Biochemist: The target is a SWIM-type domain-containing protein from Aeropyrum: MRDACLEYLALEPDEVLGHSGRFVRLEPGGGQGVWVYLGESRDYILVEGLYCSCPSMAGSLVKGGWGCKHLRGLKAAVSSGRFRRVSVEPGEVRQVVLEVYSTGLAVTVRRRLSAG

The starting minibinder is: MKRLSKKEQEKPIERLLKSKRMSEDAFEILEILAGDVGFDFREFIREVAEKKAPGNEKFRKRAERLAESIEEMSEETTIFLMLAFLEAFAALNQ

Computed backbone of the complex, before any changes:
Amino acid sequence: MRDACLEYLALEPDEVLGHSGRFVRLEPGGGQGVWVYLGESRDYILVEGLYCSCPSMAGSLVKGGWGCKHLRGLKAAVSSGRFRRVSVEPGEVRQVVLEVYSTGLAVTVRRRLSAG
Amino acid sequence: MKRLSKKEQEKPIERLLKSKRMSEDAFEILEILAGDVGFDFREFIREVAEKKAPGNEKFRKRAERLAESIEEMSEETTIFLMLAFLEAFAALNQ
């Protein structure tokens, strides 16, 4: 709650996207929890209530708004429990974040989901 | 041992403000600055909004809200807030 933006609390959930199975929580990812959105062409890093690495997030902030469809979807995924979990070591959270920034894909996460 | 002088902060800050979007460099620079006891993210946010985007009241108001929030946030959360702020700042320069 304290780390959440007030505008996030007011966001309308995107139930369709939230139930898509595209949200993955990195566990135990530290205090805040880091998430990955598995896109069709690009993956994104999310922190609930605070951040999404997609271009729409930056554009919304410039216009005085807040959020993107991925954060609205994550809100719904969290409340419904419809998300997947990937176990990581603390240093691996940083690795996943950097993979997304450099390659556009959460390679480690995708590999672990494929293995089982 | 993570205390940088103002002079030592200048190059990382200059690189950070020239970033177009989130990148490996921006994330790593923010990790360094977040570990620096002497670096004031609140003051940095306000200075950027006042001096580098003076005509955008919506951005300035958002920047002030972010600056007010940081003291209550963890180091990790601060890094992600700063990424959001810097991406918005970069979008203004397009």

All structures and outcomes here come from computation, not from experiment.

Binder T77 touches target L50, binder F80 meets target V34, V47, Y51 and V97, and binder L83 meets target Y51 and Y101. Is predicted binding preserved, improved, or reduced following T77→Q/F80→L/L83→I?

Structural biologist: Reduced, so the starting design remains the reference. Q77 moves to target V47, L80 trades target V34 for I45, and I83 keeps only target Y101. Packing may be poorer, but no single substitution can be blamed.

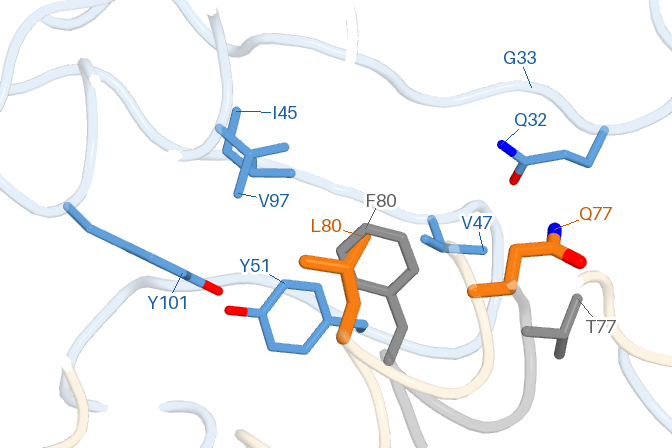
F80→L and T77→Q near target Q32, V47 and Y51, with old side chains gray, new ones orange and target residues blue. These views use one predicted model apiece and draw its polar contacts as dashes; a bond that most other predictions lack is treated as absent in the text.

Biochemist: Categorise F80→L alone, at that hydrophobic patch: predicted to be affinity-enhancing, affinity-reducing, or affinity-neutral?

Structural biologist: Strongly affinity-reducing, with no reliable bound arrangement. Leucine probably cannot replace the broad aromatic ring against the target's valines and Y51.

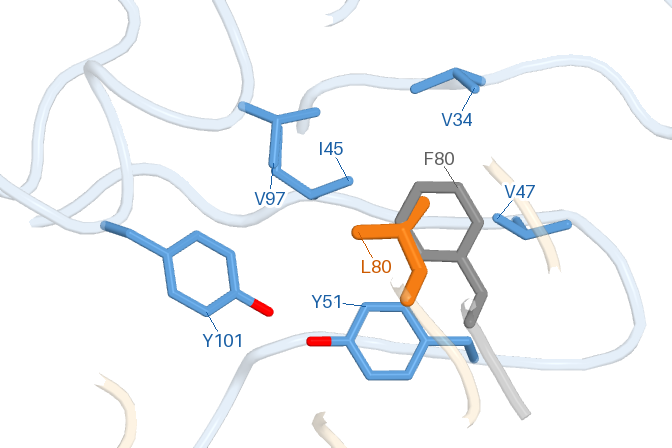
F80→L among target V34, V47, Y51 and V97.

Biochemist: Binder F27 lies against target V97, L98 and Y101. Is predicted binding better after F27→V, or not?

Structural biologist: No, it's worse, and the binder's placement becomes uncertain. Valine may be too short to reach that target helix.

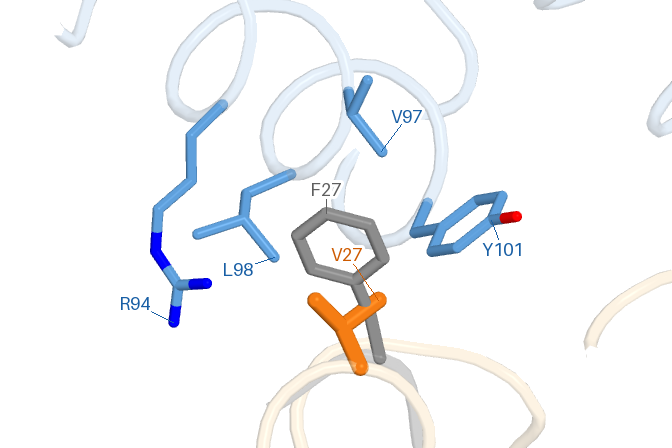
F27→V facing target V97, L98 and Y101.

Biochemist: Binder E76 only grazes target V34. Is modelled binding preserved, improved, or reduced following E76→M?

Structural biologist: Roughly preserved, and the reference stays. M76 finds no lasting contact, which suggests a peripheral position.

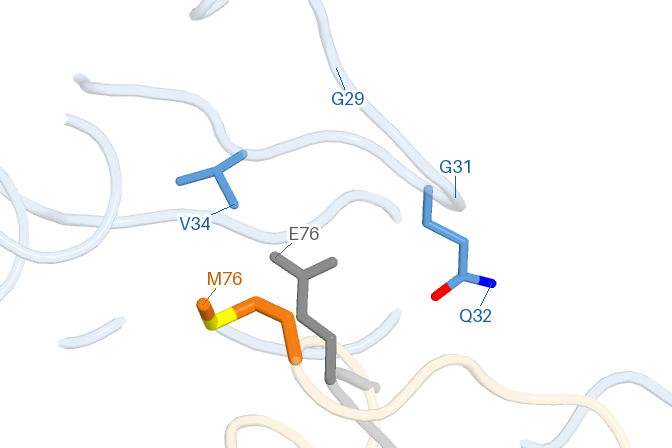
E76→M near target Q32 and V34.

Biochemist: Binder L66 and E76 brush target W66 and V34 respectively, while binder T77 rests on target L50. How would you categorise L66→M/E76→D/T77→Q?

Structural biologist: Affinity-enhancing in the prediction, so this variant becomes the reference. M66 and D76 make no consistent contacts, while Q77 keeps target L50 and hydrogen-bonds to target Q32. Glutamine's longer polar reach may help, though its contribution isn't isolated.

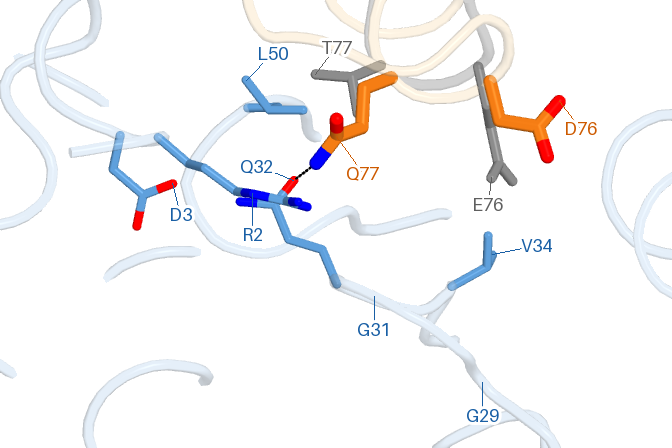
T77→Q and E76→D near target Q32, V34 and L50.

Biochemist: In this reference, binder F80 contacts target V34, V47 and Y51. Is computed binding better after F80→L here?

Structural biologist: No, it's far worse, with no dependable docking. The newly adopted substitutions apparently don't make the ring dispensable.

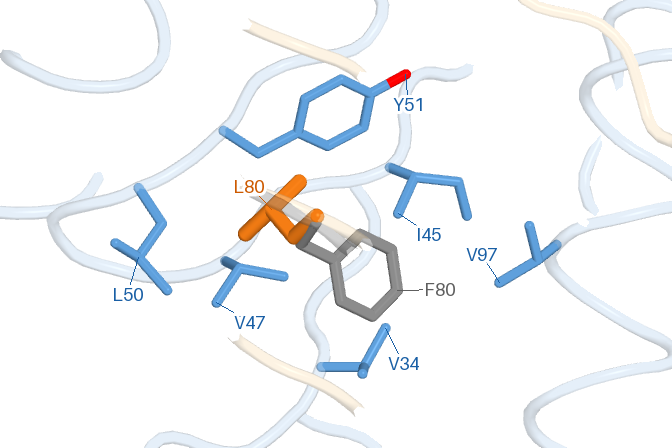
F80→L overlaid on the reference pose, beside target V34, V47 and Y51.

Biochemist: Binder R62 leans on target L61 and hydrogen-bonds to the backbone of target G65. Is predicted binding preserved, improved, or reduced following R62→F?

Structural biologist: Greatly reduced. F62 touches target L61 and W66, and the binder shifts. Its ring cannot donate a hydrogen bond, so an anchor to the target loop is probably lost.

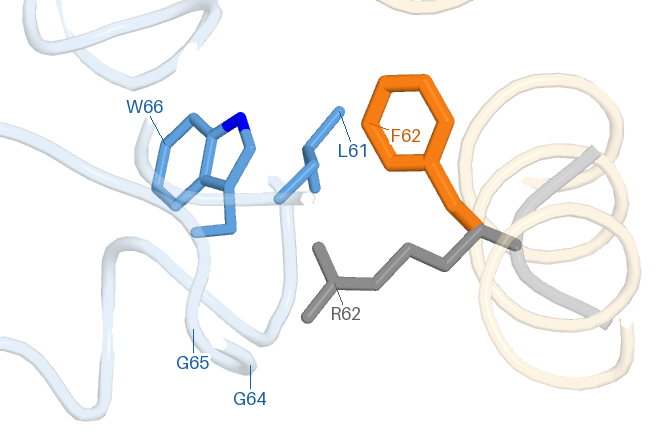
R62→F beside target L61, G65 and W66.

Biochemist: Binder E87 skims target A58, and binder F80 occupies its hydrophobic patch. Categorise F80→L/E87→A.

Structural biologist: Predicted to be sharply affinity-reducing. No convincing complex emerges. Losing the ring could account for that alone, so we learn little about E87.

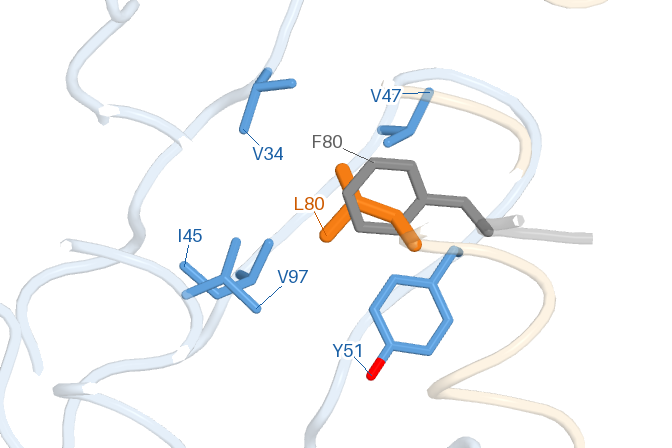
F80→L near target I45, V47 and Y51.

Biochemist: Binder A88 sits against target L61. Is modelled binding better after A88→V, or not?

Structural biologist: It's much worse. V88 still meets L61, but the binder moves: its F27 gains target R94, its F80 gains target I45, and its E28 loses a salt bridge to R94. Branched valine probably crowds a close fit.

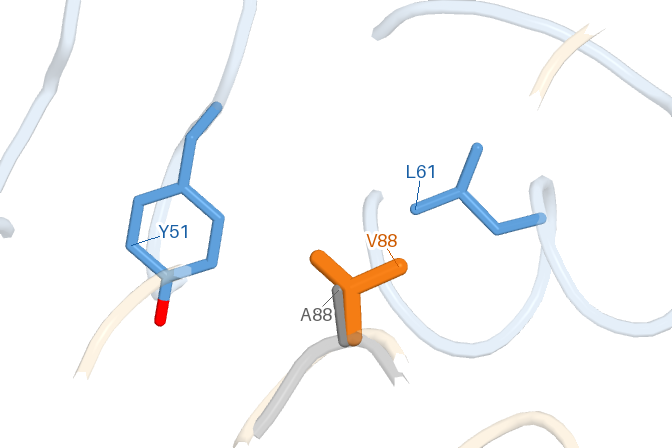
A88→V near target Y51 and L61, with the old binder overlaid on the new pose.

Biochemist: Binder Q77 contacts target Q32 and L50, while binder E87 hardly reaches target A58. Is predicted binding preserved, improved, or reduced following Q77→L/E87→Y?

Structural biologist: Substantially reduced, and the binder cannot be placed reliably. Leucine cannot make glutamine's hydrogen bond, and tyrosine adds bulk. Either might matter.

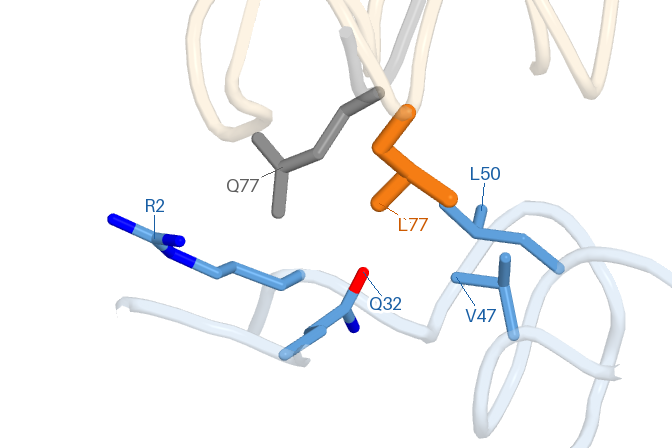
Q77→L overlaid on the reference pose, near target Q32 and L50.

Biochemist: Binder R65 forms a salt bridge with target E7, and binder F80 covers target V34, V47 and Y51. Which category fits R65→K/F80→L?

Structural biologist: Strongly affinity-reducing, as modelled, with no trustworthy arrangement. Lysine keeps the positive charge, but the missing ring probably masks whatever effect it has.

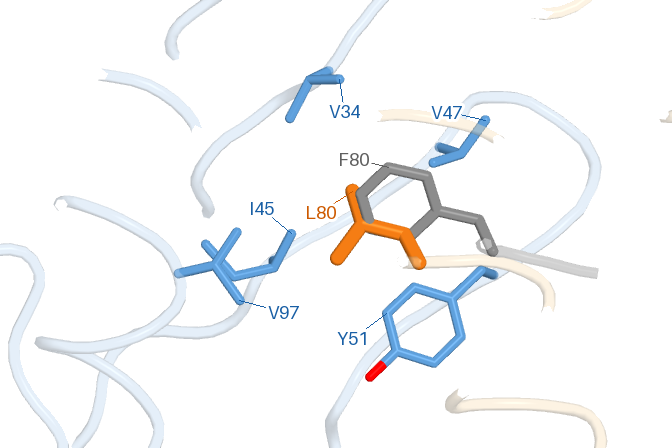
F80→L facing target V34, V47 and Y51.

Biochemist: Binder M22, in a loop, grazes target Y101. Binder F27 meets target V97, L98 and Y101, and binder F80 has its usual partners. Is predicted binding better after M22→I/F27→L/F80→L?

Structural biologist: No, far worse. I22 settles against target Y101, L27 keeps only target L98, and L80 adds target I45 and V97. Binder E28 loses its bridge to target R94, and binder L83 loses target Y51. Leucine can reach the patch, but perhaps doesn't fit it as the ring does.

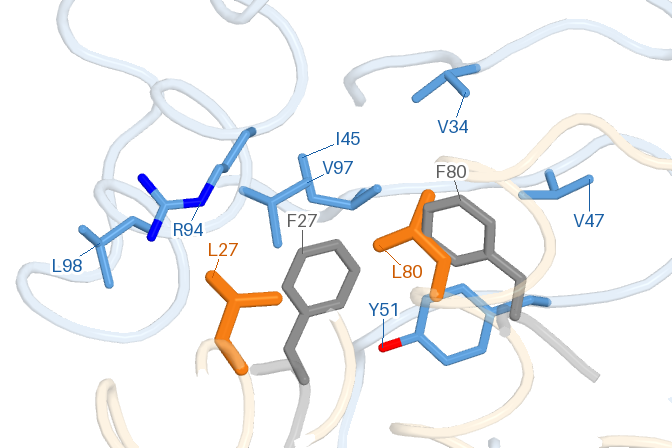
F80→L and F27→L near target V47, Y51, V97 and L98.

Biochemist: Back to binder A88, beside target L61. Is computed binding preserved, improved, or reduced following A88→R?

Structural biologist: Severely reduced, leaving the docking uncertain. As with valine, space seems limiting, and arginine also brings charge to a hydrophobic contact.

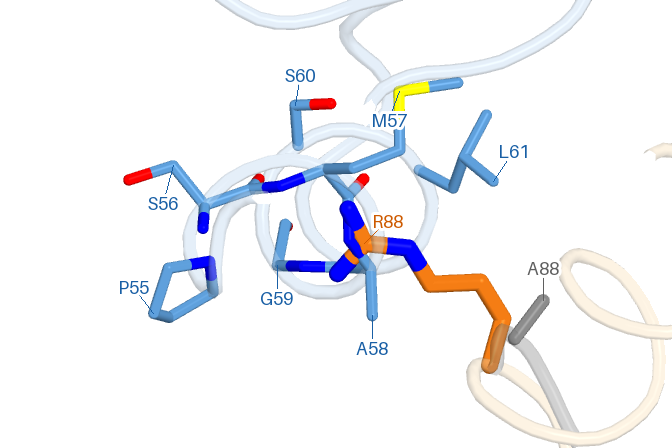
A88→R overlaid on the reference pose, near target A58 and L61.

Biochemist: Binder M73, in a loop, rests on target L50. Categorise M73→L.

Structural biologist: Predicted to be strongly affinity-enhancing, making this the new reference. L73 still touches L50. Binder F27, F59 and R62 gain contacts with target R94, V62 and G64 respectively, although binder E28 loses its salt bridge. The less flexible leucine may seat the loop better, but the contacts don't establish why.

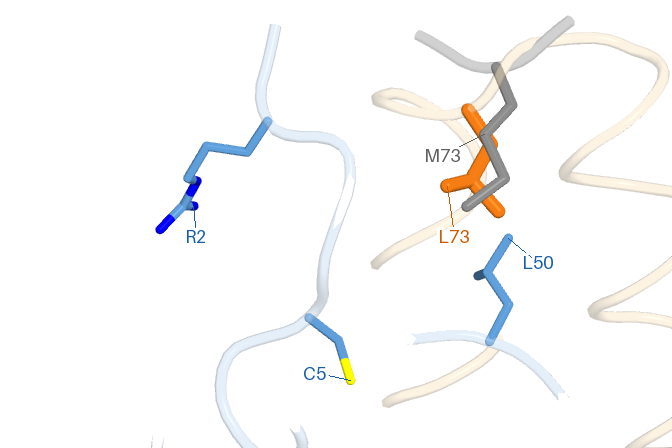
M73→L beside target R2, C5 and L50.

Biochemist: Binder F59 now touches target V62, and binder M66 and A88 touch target L61. Is modelled binding better after F59→L/M66→I/A88→E, or not?

Structural biologist: It's far worse, with no clear binding position. Glutamate fits the idea that larger residues crowd position 88, though the other substitutions may contribute.

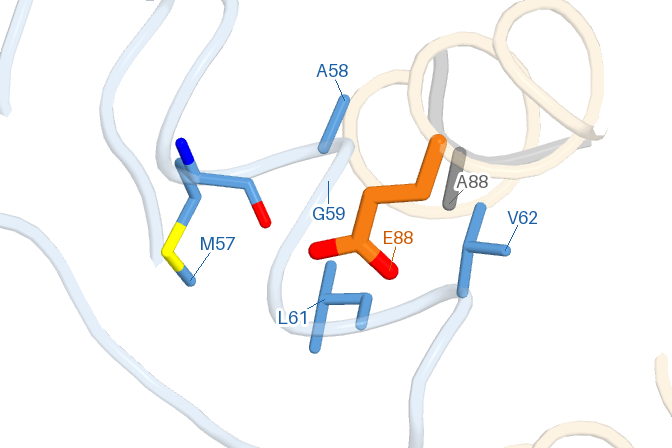
A88→E overlaid on the reference pose, near target A58, L61 and V62.

Biochemist: Binder A84 lies against target Y51, and binder A91 brushes target A58 and V62. Is predicted binding preserved, improved, or reduced following A84→Y/A91→I?

Structural biologist: Greatly reduced. Y84 reaches target Y51, M57, A58, L61 and W66, and I91 engages target A58 and V62. Binder E28 and E31 gain target R94, while binder F59 swaps target V62 for L61. However, binder E87 loses the packing and hydrogen bond it has with target Y51 in the reference. Extra bulk may spoil the fit despite adding contacts.

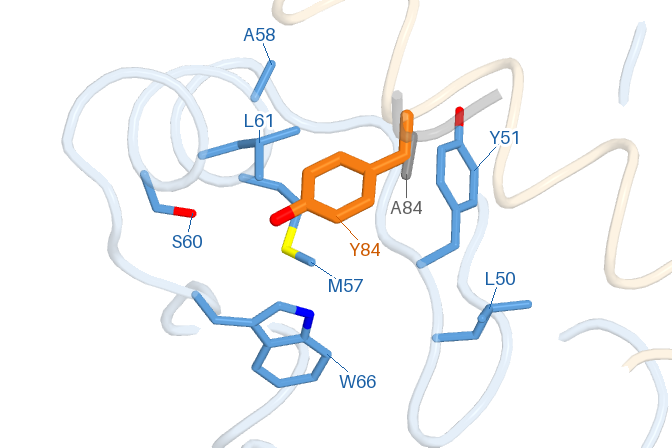
A84→Y among target Y51, M57, L61 and W66.

Biochemist: Binder E28 now scarcely reaches target R94, and binder L83 contacts target Y51. Categorise E28→D/L83→I.

Structural biologist: Affinity-enhancing by prediction, and both substitutions are kept. Binder D28 and E24 form salt bridges with R94, while I83 stays on Y51. Better charge pairing is a plausible cause, but the two substitutions aren't separated.

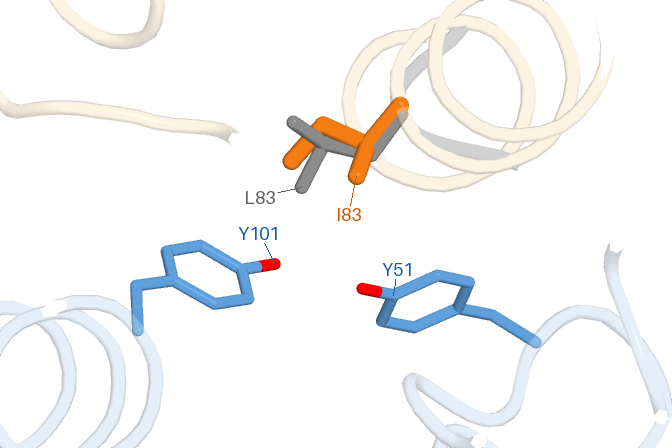
L83→I beside target Y51 and Y101.

Biochemist: Binder R62 now pairs with target E7, lies against target L61, G64 and W66, and hydrogen-bonds to the target backbone at G64 and G65. Binder E72 touches the similarly charged target D3. Is predicted binding better after R62→Y/E72→A?

Structural biologist: No, much worse, and no reliable complex forms in the model. Losing arginine's network probably outweighs any relief of charge repulsion, consistent with R62→F.

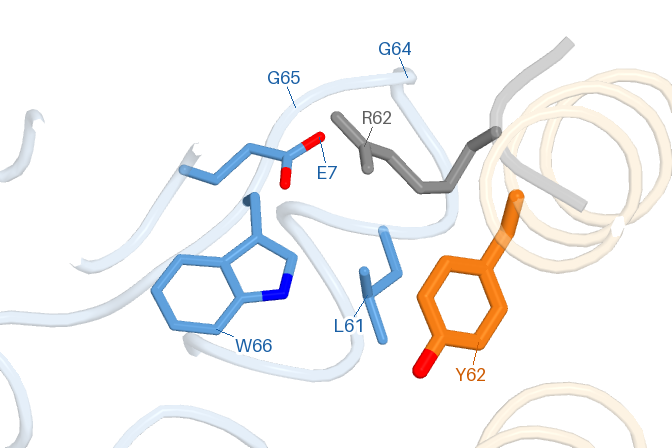
R62→Y overlaid on the reference pose, near target E7, L61, G65 and W66.

Biochemist: Which design comes out best overall?

Structural biologist: The one carrying E28→D/L66→M/M73→L/E76→D/T77→Q/L83→I. It is predicted to bind far better than the start, with a confidently modelled interface.

Its sequence is: MKRLSKKEQEKPIERLLKSKRMSEDAFDILEILAGDVGFDFREFIREVAEKKAPGNEKFRKRAERMAESIEELSEDQTIFLMIAFLEAFAALNQ

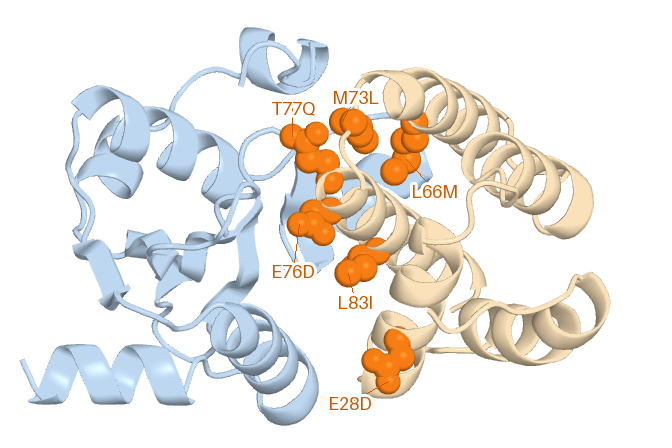
The final complex, with the target pale blue, the binder pale orange and side chains that differ from the start as orange spheres.

Biochemist: What does this target want from a binder?

Structural biologist: The predictions favor closely fitting hydrophobic side chains on the target's strands: binder F80 against target V34, V47 and Y51, and binder L73 against target L50, the clearest gain from a single substitution. Binder I83, A84 and E87 surround target Y51, while the small binder A88 seems to leave room for target L61.

Around that core, they favor complementary polar groups. Binder R62 and R65 pair with target E7, with R62 also holding the target loop's backbone, and acidic binder residues 24, 28 and 31 surround target R94. Glutamine at binder 77 may help, although its hydrogen bond doesn't persist in the final model.

They argue against leucine at binder position 80, valine at 27, aromatic replacements at 62, and larger side chains at 88 or, less certainly, at 84 and 91. Good fit and charge pairing appear to matter more than simply touching more of the target.